How can a binder grip a helical surface where greasy side chains lie among charged ones, covering the former without stranding the latter away from water? That is the problem posed by this site on 50S ribosomal protein L29 from Flavobacteriaceae.

Target sequence: MLQSTTKLQHQLFEREQLLAEQKKQYDLLKIAKTIDGSSTNTRETKLKINTLIREIDKCIIQLHE

The starting minibinder has 94 residues and meets the target with two helices.

Starting sequence: SRREMRRLRRLKAKIEEVISMLTMLIKELEAMLKRRRRELAASDDPDDPDNPNRKAIALKLEVIRLLSSRIGILKAIHEGHSRRLATLEAIDAA

Structure prediction before any mutation:
């Protein structure tokens, strides 16, 4: 009985990890599609890219601490 | 420092996650780049420097370059934290 409960808890944890990973992949695909789906060399596309790079650079500063 | 060692381990784990996410984004852009190169080869004038497919390829290459640069920076930070952690672990073991 205790082994069955522990196995179910482990399976739930694994499913939650898979869902979180799938969400990350979905969000990354959305970013890639935004870059790809915009007109090439438009001002909007370049602004979106600059925003993405700026957010990454903010994250880098926090991780350097 | 046991607290500092725990902080450094958390920072390293977060850096690894960000590198993984940027690497996955680069892989998606490279897949889309491969499609755009096929479209260029099939277009009416593939050697025209103003071909829209060439501009789409150039933009994706620039984004990949910018992301790769940030991965390089993150790897350097990760190594710095690793050296600091190794020093603290050696002191704690003594």
């Amino acid at each position: 009985m205790l082994q069955s409960t522990t196995k179910l808890q482990h399976q739930l944890f694994e499913r939650e990890q898979l869902l979180a990973e799938q969400k990350k992949q979905y969000d990354l695909l959305k970013i890639a599609k935004t870059i790809d789906g915009s007109s090439t060399n438009t001002r909007e596309t370049k602004l979106k890219i600059n925003t993405l790079i700026r957010e990454i650079d903010k994250c880098i500063i926090q991780l350097h601490e | 420092s046991r607290r500092e060692m725990r902080r450094l381990r958390r920072l390293k784990a977060k850096i690894e996650e960000v590198i993984s996410m940027l690497t996955m984004l680069i892989k998606e852009l490279e897949a889309m780049l491969k499609r755009r190169r096929r479209e260029l080869a099939a277009s009416d004038d593939p050697d025209d420097p103003d071909n829209p497919n060439r501009k789409a390829i150039a933009l994706k290459l620039e984004v990949i370059r910018l992301l790769s640069s940030r991965i390089g920076i993150l790897k350097a930070i990760h190594e710095g934290h690793s050296r600091r952690l190794a020093t603290l672990e050696a002191i704690d073991a003594a």

All structures and outcomes here come from prediction, and none has been measured. Each step edits the incumbent, the best design so far.

## Step 1

Problem: Binder E28, on helix 1, grazes target L29 and A32, while K60, on helix 2, forms a salt bridge with target D36. What do E28M and K60I do?

Solution: They are expected to enhance affinity and join the incumbent. M28 lies against target Q25, L28 and L29, and I60 still touches D36. Methionine probably suits the leucines better than a carboxylate does, though neither edit is tested alone.

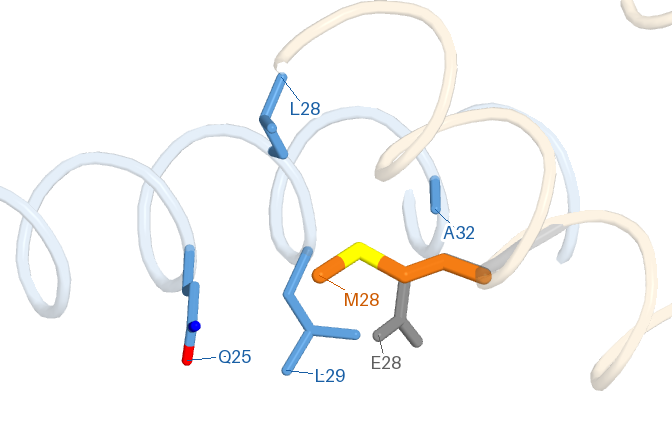
E28M, with the old side chain gray, the new one orange, and target Q25, L28, L29 and A32 blue. In every panel, a dashed line is a polar contact in that particular model; only those that persist from model to model count as bonds in the text.

## Step 2

Problem: Binder L11 rests on target L63, while H81 hydrogen-bonds to that residue's backbone and touches H64. How do L11M and H81L fare?

Solution: The predicted effect is negative, so the incumbent stays. M11 keeps its contact, but L81 has no stable partner, plausibly because a leucine side chain cannot hydrogen-bond.

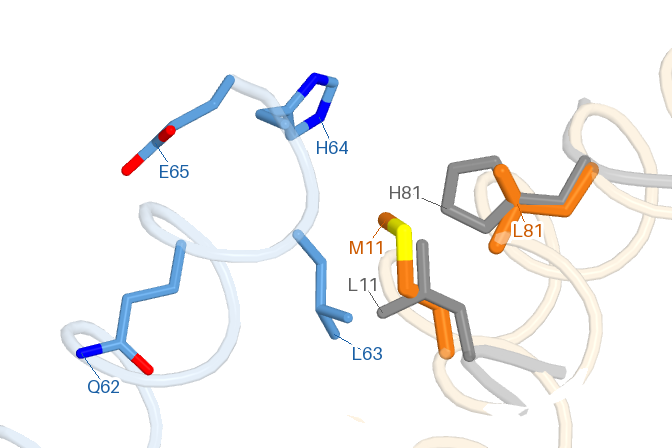
L11M and H81L beside target Q62, L63, H64 and E65.

## Step 3

Problem: Binder L11 and K14 touch target L63, and L66 touches target I53. What follows from L11V, K14P and L66A?

Solution: Predicted affinity hardly moves, and the edits are dropped. The shorter V11 and A66 only skim their partners, suggesting those contacts are dispensable. P14 still meets target L63, despite proline's tendency to disturb helices.

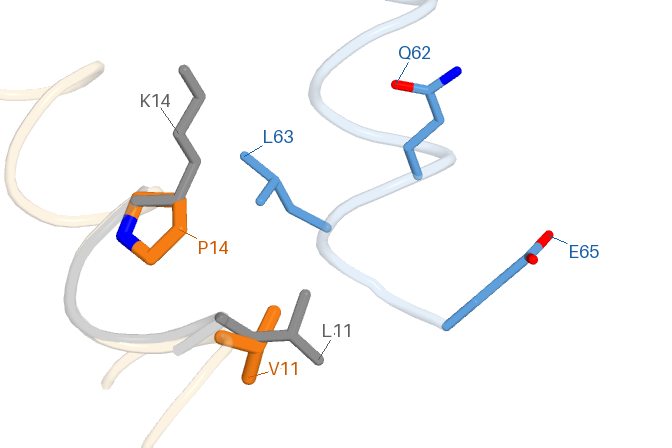
L11V and K14P near target Q62, L63 and E65.

## Step 4

Problem: Binder I15 contacts target L63, and E17 pairs with target K24. What happens with I15V and E17S?

Solution: The predicted effect is neutral, leaving the incumbent in place. V15 retains its contact, while S17 gives up the salt bridge, which may be worth little in competition with water.

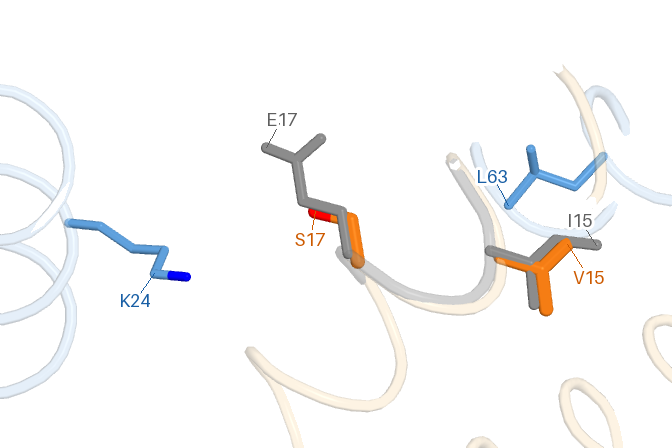
I15V and E17S with target K24 and L63.

## Step 5

Problem: Binder L25 nestles among target L28, I31 and A32, and L59 meets target I49. What comes of L25Y and L59N?

Solution: The pair is expected to reduce affinity greatly and is discarded. Y25 keeps only target L28, and N59 leaves I49. Both edits bring polar groups to nonpolar patches, so either could be responsible.

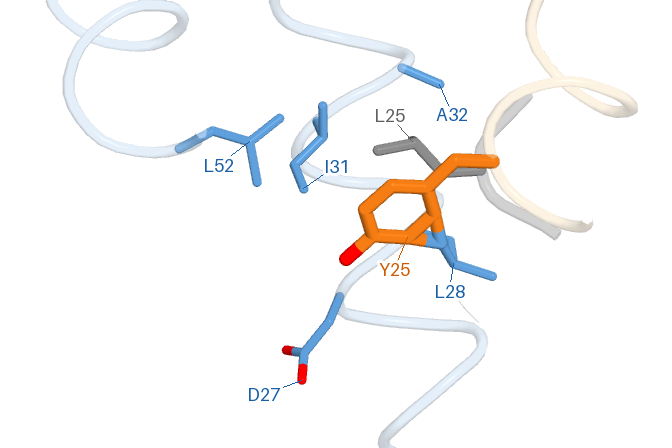
L25Y among target L28, I31, A32 and L52.

## Step 6

Problem: On binder helix 2, L66 touches target I53 and I77 touches target H64. Do L66Q and I77V matter?

Solution: Expected affinity is about the same, and neither is kept. Both contacts survive, suggesting that these positions tolerate a more polar and a smaller side chain, respectively.

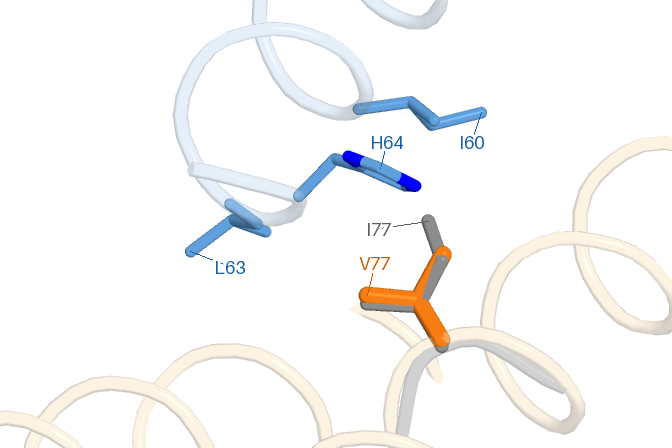
I77V beside target I60, L63 and H64.

## Step 7

Problem: Binder L11 and K14 lie against target L63, while V18 scarcely reaches target C59 and L63. What do L11K, K14E and V18F bring?

Solution: The predicted effect is positive, and all three carry forward. F18 spans target I56, C59 and L63. K11 and E14 both touch L63, and K11 adds a hydrogen bond to the target's Q62 backbone. Fuller nonpolar packing and the new bond may both contribute.

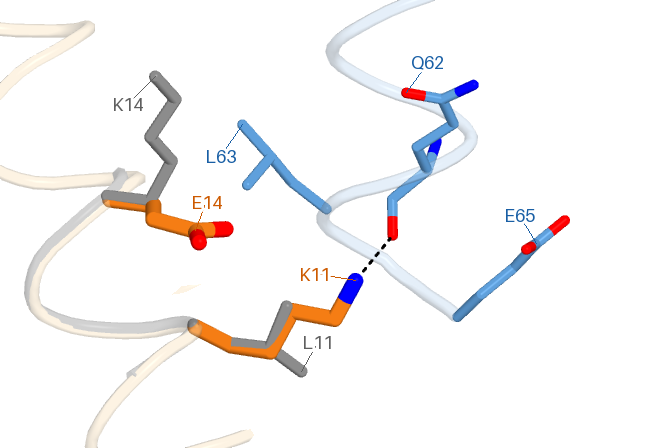
L11K and K14E near target Q62, L63 and E65.

## Step 8

Problem: Binder R7 hydrogen-bonds to the target's E65 backbone, and L25 contacts target L28, I31 and A32. How do R7E and L25M compare?

Solution: They are expected to reduce affinity and are set aside. E7 loses the bond, while M25 trades target I31 and A32 for L52. An acid near the target's acidic end may be unwelcome, and methionine may fit less snugly than leucine.

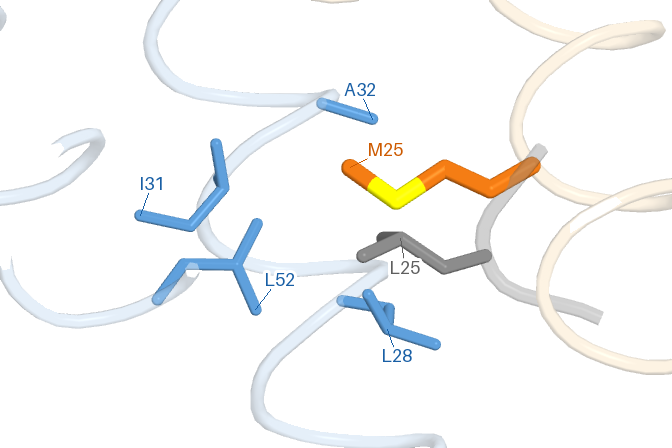
L25M among target L28, I31, A32 and L52.

## Step 9

Problem: Binder E14 touches target L63, while R36 holds target D36 by a salt bridge and a backbone hydrogen bond. What about E14F and R36Q?

Solution: The incumbent stays, as the predicted effect is negative. F14 adds a contact with target E21, but Q36 lets go of D36. Losing that charge pair probably outweighs the ring's extra reach.

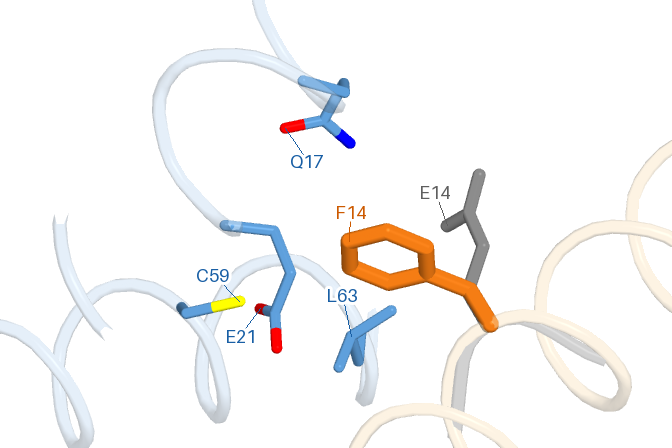
E14F near target Q17, E21, C59 and L63, with the old binder laid onto the new pose.

## Step 10

Problem: Binder F18 covers target I56, C59 and L63, and M24 touches target Q25 and L28. Where do F18L and M24W lead?

Solution: Predicted affinity falls, and both are dropped. L18 only brushes target C59 and L63. W24 meets target L28 and L29, which binder M28 no longer touches. One site is probably underfilled and the other crowded.

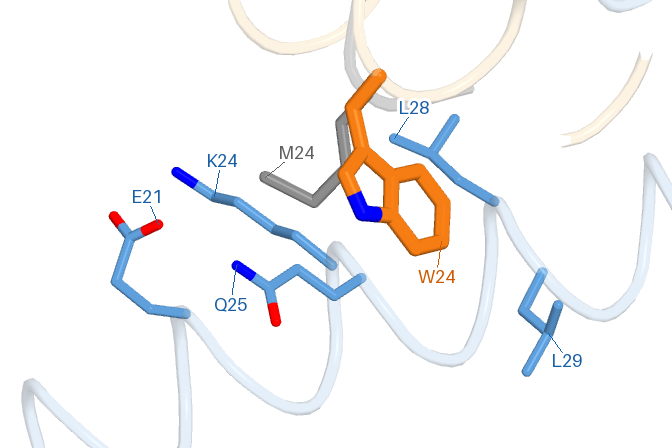
M24W beside target Q25, L28 and L29.

## Step 11

Problem: Binder L25 sits against target L28, I31 and A32, and L74 against target I60. What results from L25F and L74A?

Solution: This pair is expected to reduce affinity and is not adopted. F25 keeps leucine's partners and adds target L52, while A74 loses I60. The cost may be a gap at position 74, excess bulk at 25, or both.

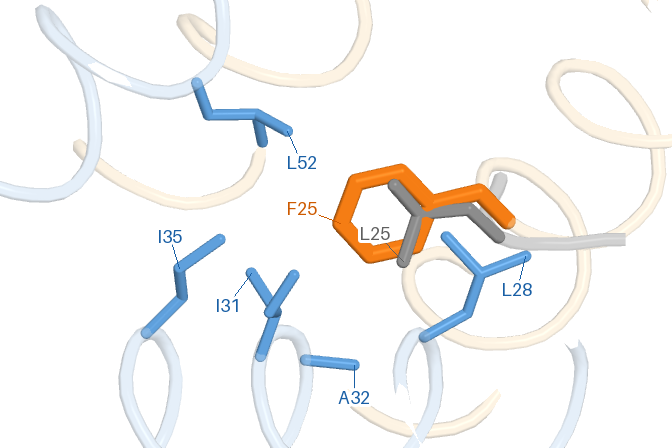
L25F among target L28, I31, A32, I35 and L52.

## Step 12

Problem: Binder M24 touches target Q25 and L28, while binder L33 has no lasting target contact. What do M24I and L33A change?

Solution: They are expected to enhance affinity and enter the incumbent. I24 touches only target L28, and A33 remains off the interface. The contacts do not explain the gain.

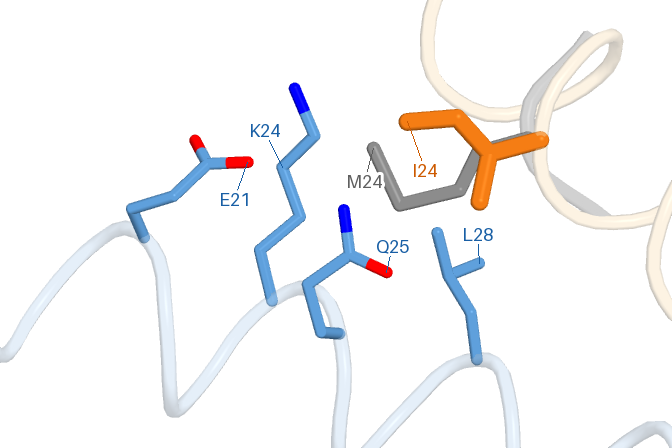
M24I near target E21, K24, Q25 and L28.

## Step 13

Problem: Binder K11 bonds to the target's Q62 backbone and touches L63, while binder L29 covers target A32 and I35. How do K11I and L29A fare?

Solution: The predicted effect is strongly negative, so neither stays. I11 makes only glancing contacts, and A29 reaches neither former partner. The lost hydrogen bond and lost nonpolar packing are both plausible causes.

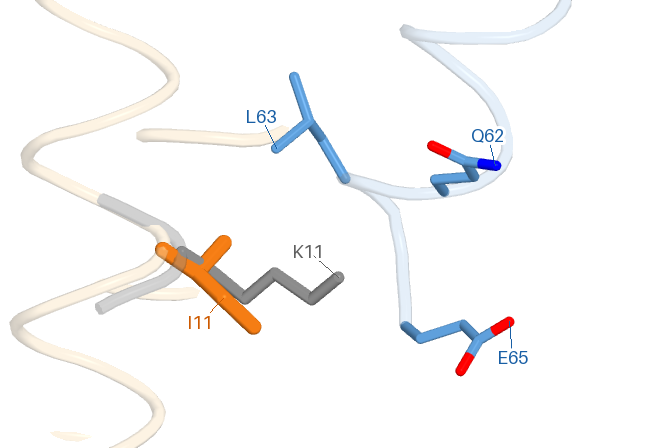
K11I beside target Q62, L63 and E65.

## Step 14

Problem: Binder L22 rests on target I56, and binder L29 on target A32 and I35. What follows from L22W and L29Q?

Solution: They are expected to reduce affinity sharply and are rejected. W22 still touches target I56 and Q29 bonds to the A32 backbone, but the binder shifts, and its F18 leaves I56. Added bulk and polarity probably disrupt a close fit.

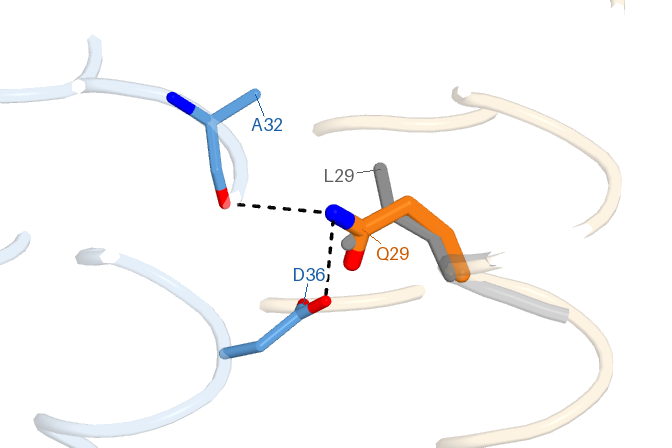
L29Q near target A32 and D36, with the old binder laid onto the new pose.

## Step 15

Problem: Binder R7 and H81 hydrogen-bond to the target backbone at E65 and L63, respectively, and H81 also touches H64. What do R7T and H81Y do?

Solution: The predicted effect is negative, and the incumbent stands. Y81 keeps the bond but loses target H64, T7 disengages, and binder K11 loses target Q62 and L63. The hold on the target's end appears to loosen.

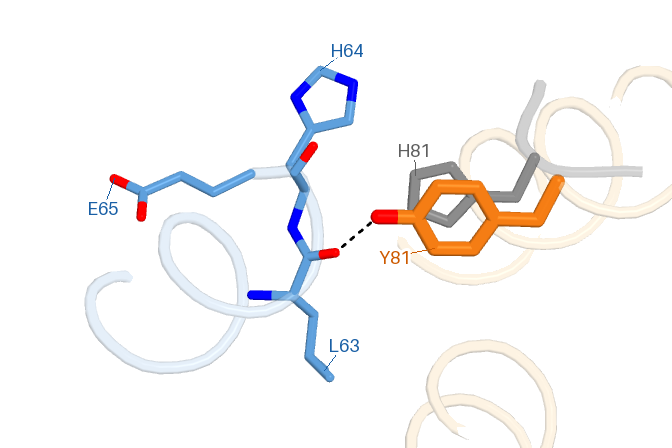
H81Y beside target L63, H64 and E65.

## Step 16

Problem: Binder L59 touches target T45 and I49, L66 touches I53, and R70 lies across target I56 and I60 while pairing with D57. What comes of L59T, L66Y and R70M?

Solution: A large loss of affinity is predicted, and all three are discarded. Y66 gains hydrogen bonds to target D57 and the I53 backbone, but T59 makes only faint contact, and M70 keeps the packing without the salt bridge. The new bonds apparently cannot repay those losses.

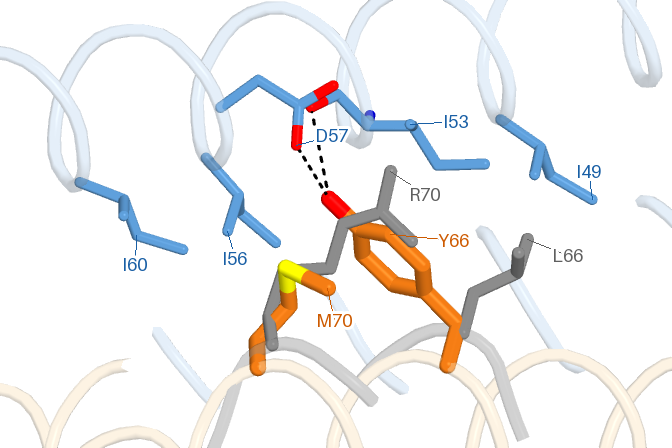
R70M and L66Y with target I53, I56, D57 and I60.

## Step 17

Problem: Binder R7 bonds to the target's E65 backbone, and M32 touches target A32, K33 and D36. What happens with R7K and M32I?

Solution: Predicted affinity is essentially unchanged, so the incumbent remains. K7 only grazes target E65, and I32 keeps A32 and D36. Retaining positive charge at one position and nonpolar character at the other may suffice.

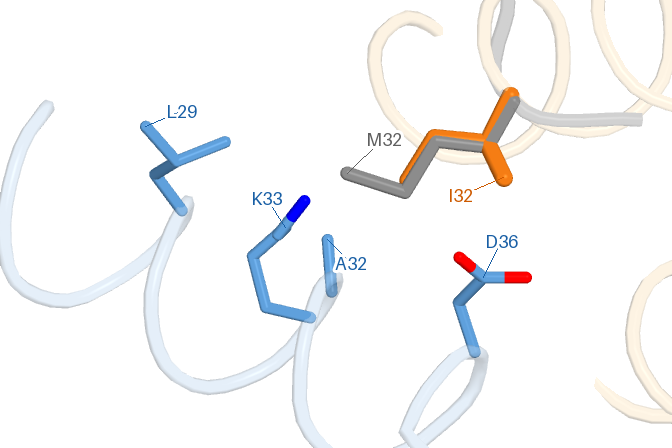
M32I near target L29, A32, K33 and D36.

## What the target wants

The best design is the incumbent from step 12, carrying L11K, K14E, V18F, M24I, E28M, L33A and K60I. Its interface is confidently modelled, and its predicted affinity is far above that of the start.

Final sequence: SRREMRRLRRKKAEIEEFISMLTILIKMLEAMAKRRRRELAASDDPDDPDNPNRKAIALILEVIRLLSSRIGILKAIHEGHSRRLATLEAIDAA

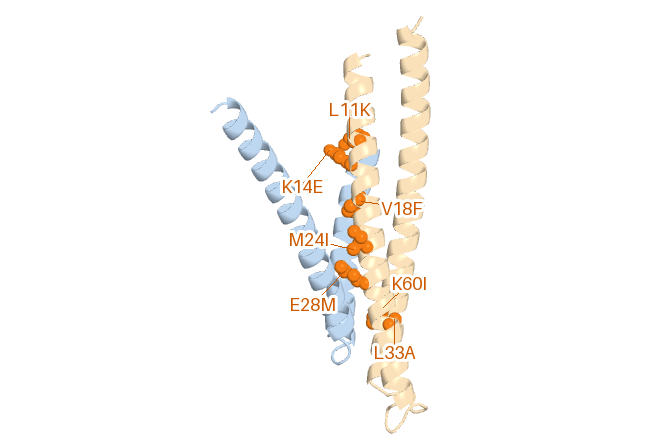
The final complex, with the target pale blue, the binder pale orange and side chains that differ from the start as orange spheres.

The predictions favor a closely fitted nonpolar face, although every step combines edits, so single-position preferences remain inferences. On binder helix 1, that means phenylalanine at 18, leucines at 22, 25 and 29, and medium-sized nonpolar residues at 24 and 28. On helix 2, leucines at 59 and 74 cover target I49 and I60.

Around this face, they favor binder arginines at 36 and 70 opposite target D36 and D57. Near the target's end, they favor lysine at 11 and histidine at 81 for backbone hydrogen bonds, with a positive residue at 7. Binder positions 15, 17, 32, 66 and 77 tolerate some change. The edits to avoid are those that shrink the central side chains, make them polar, replace the leucines with bulky rings, or remove the arginines facing the target's aspartates.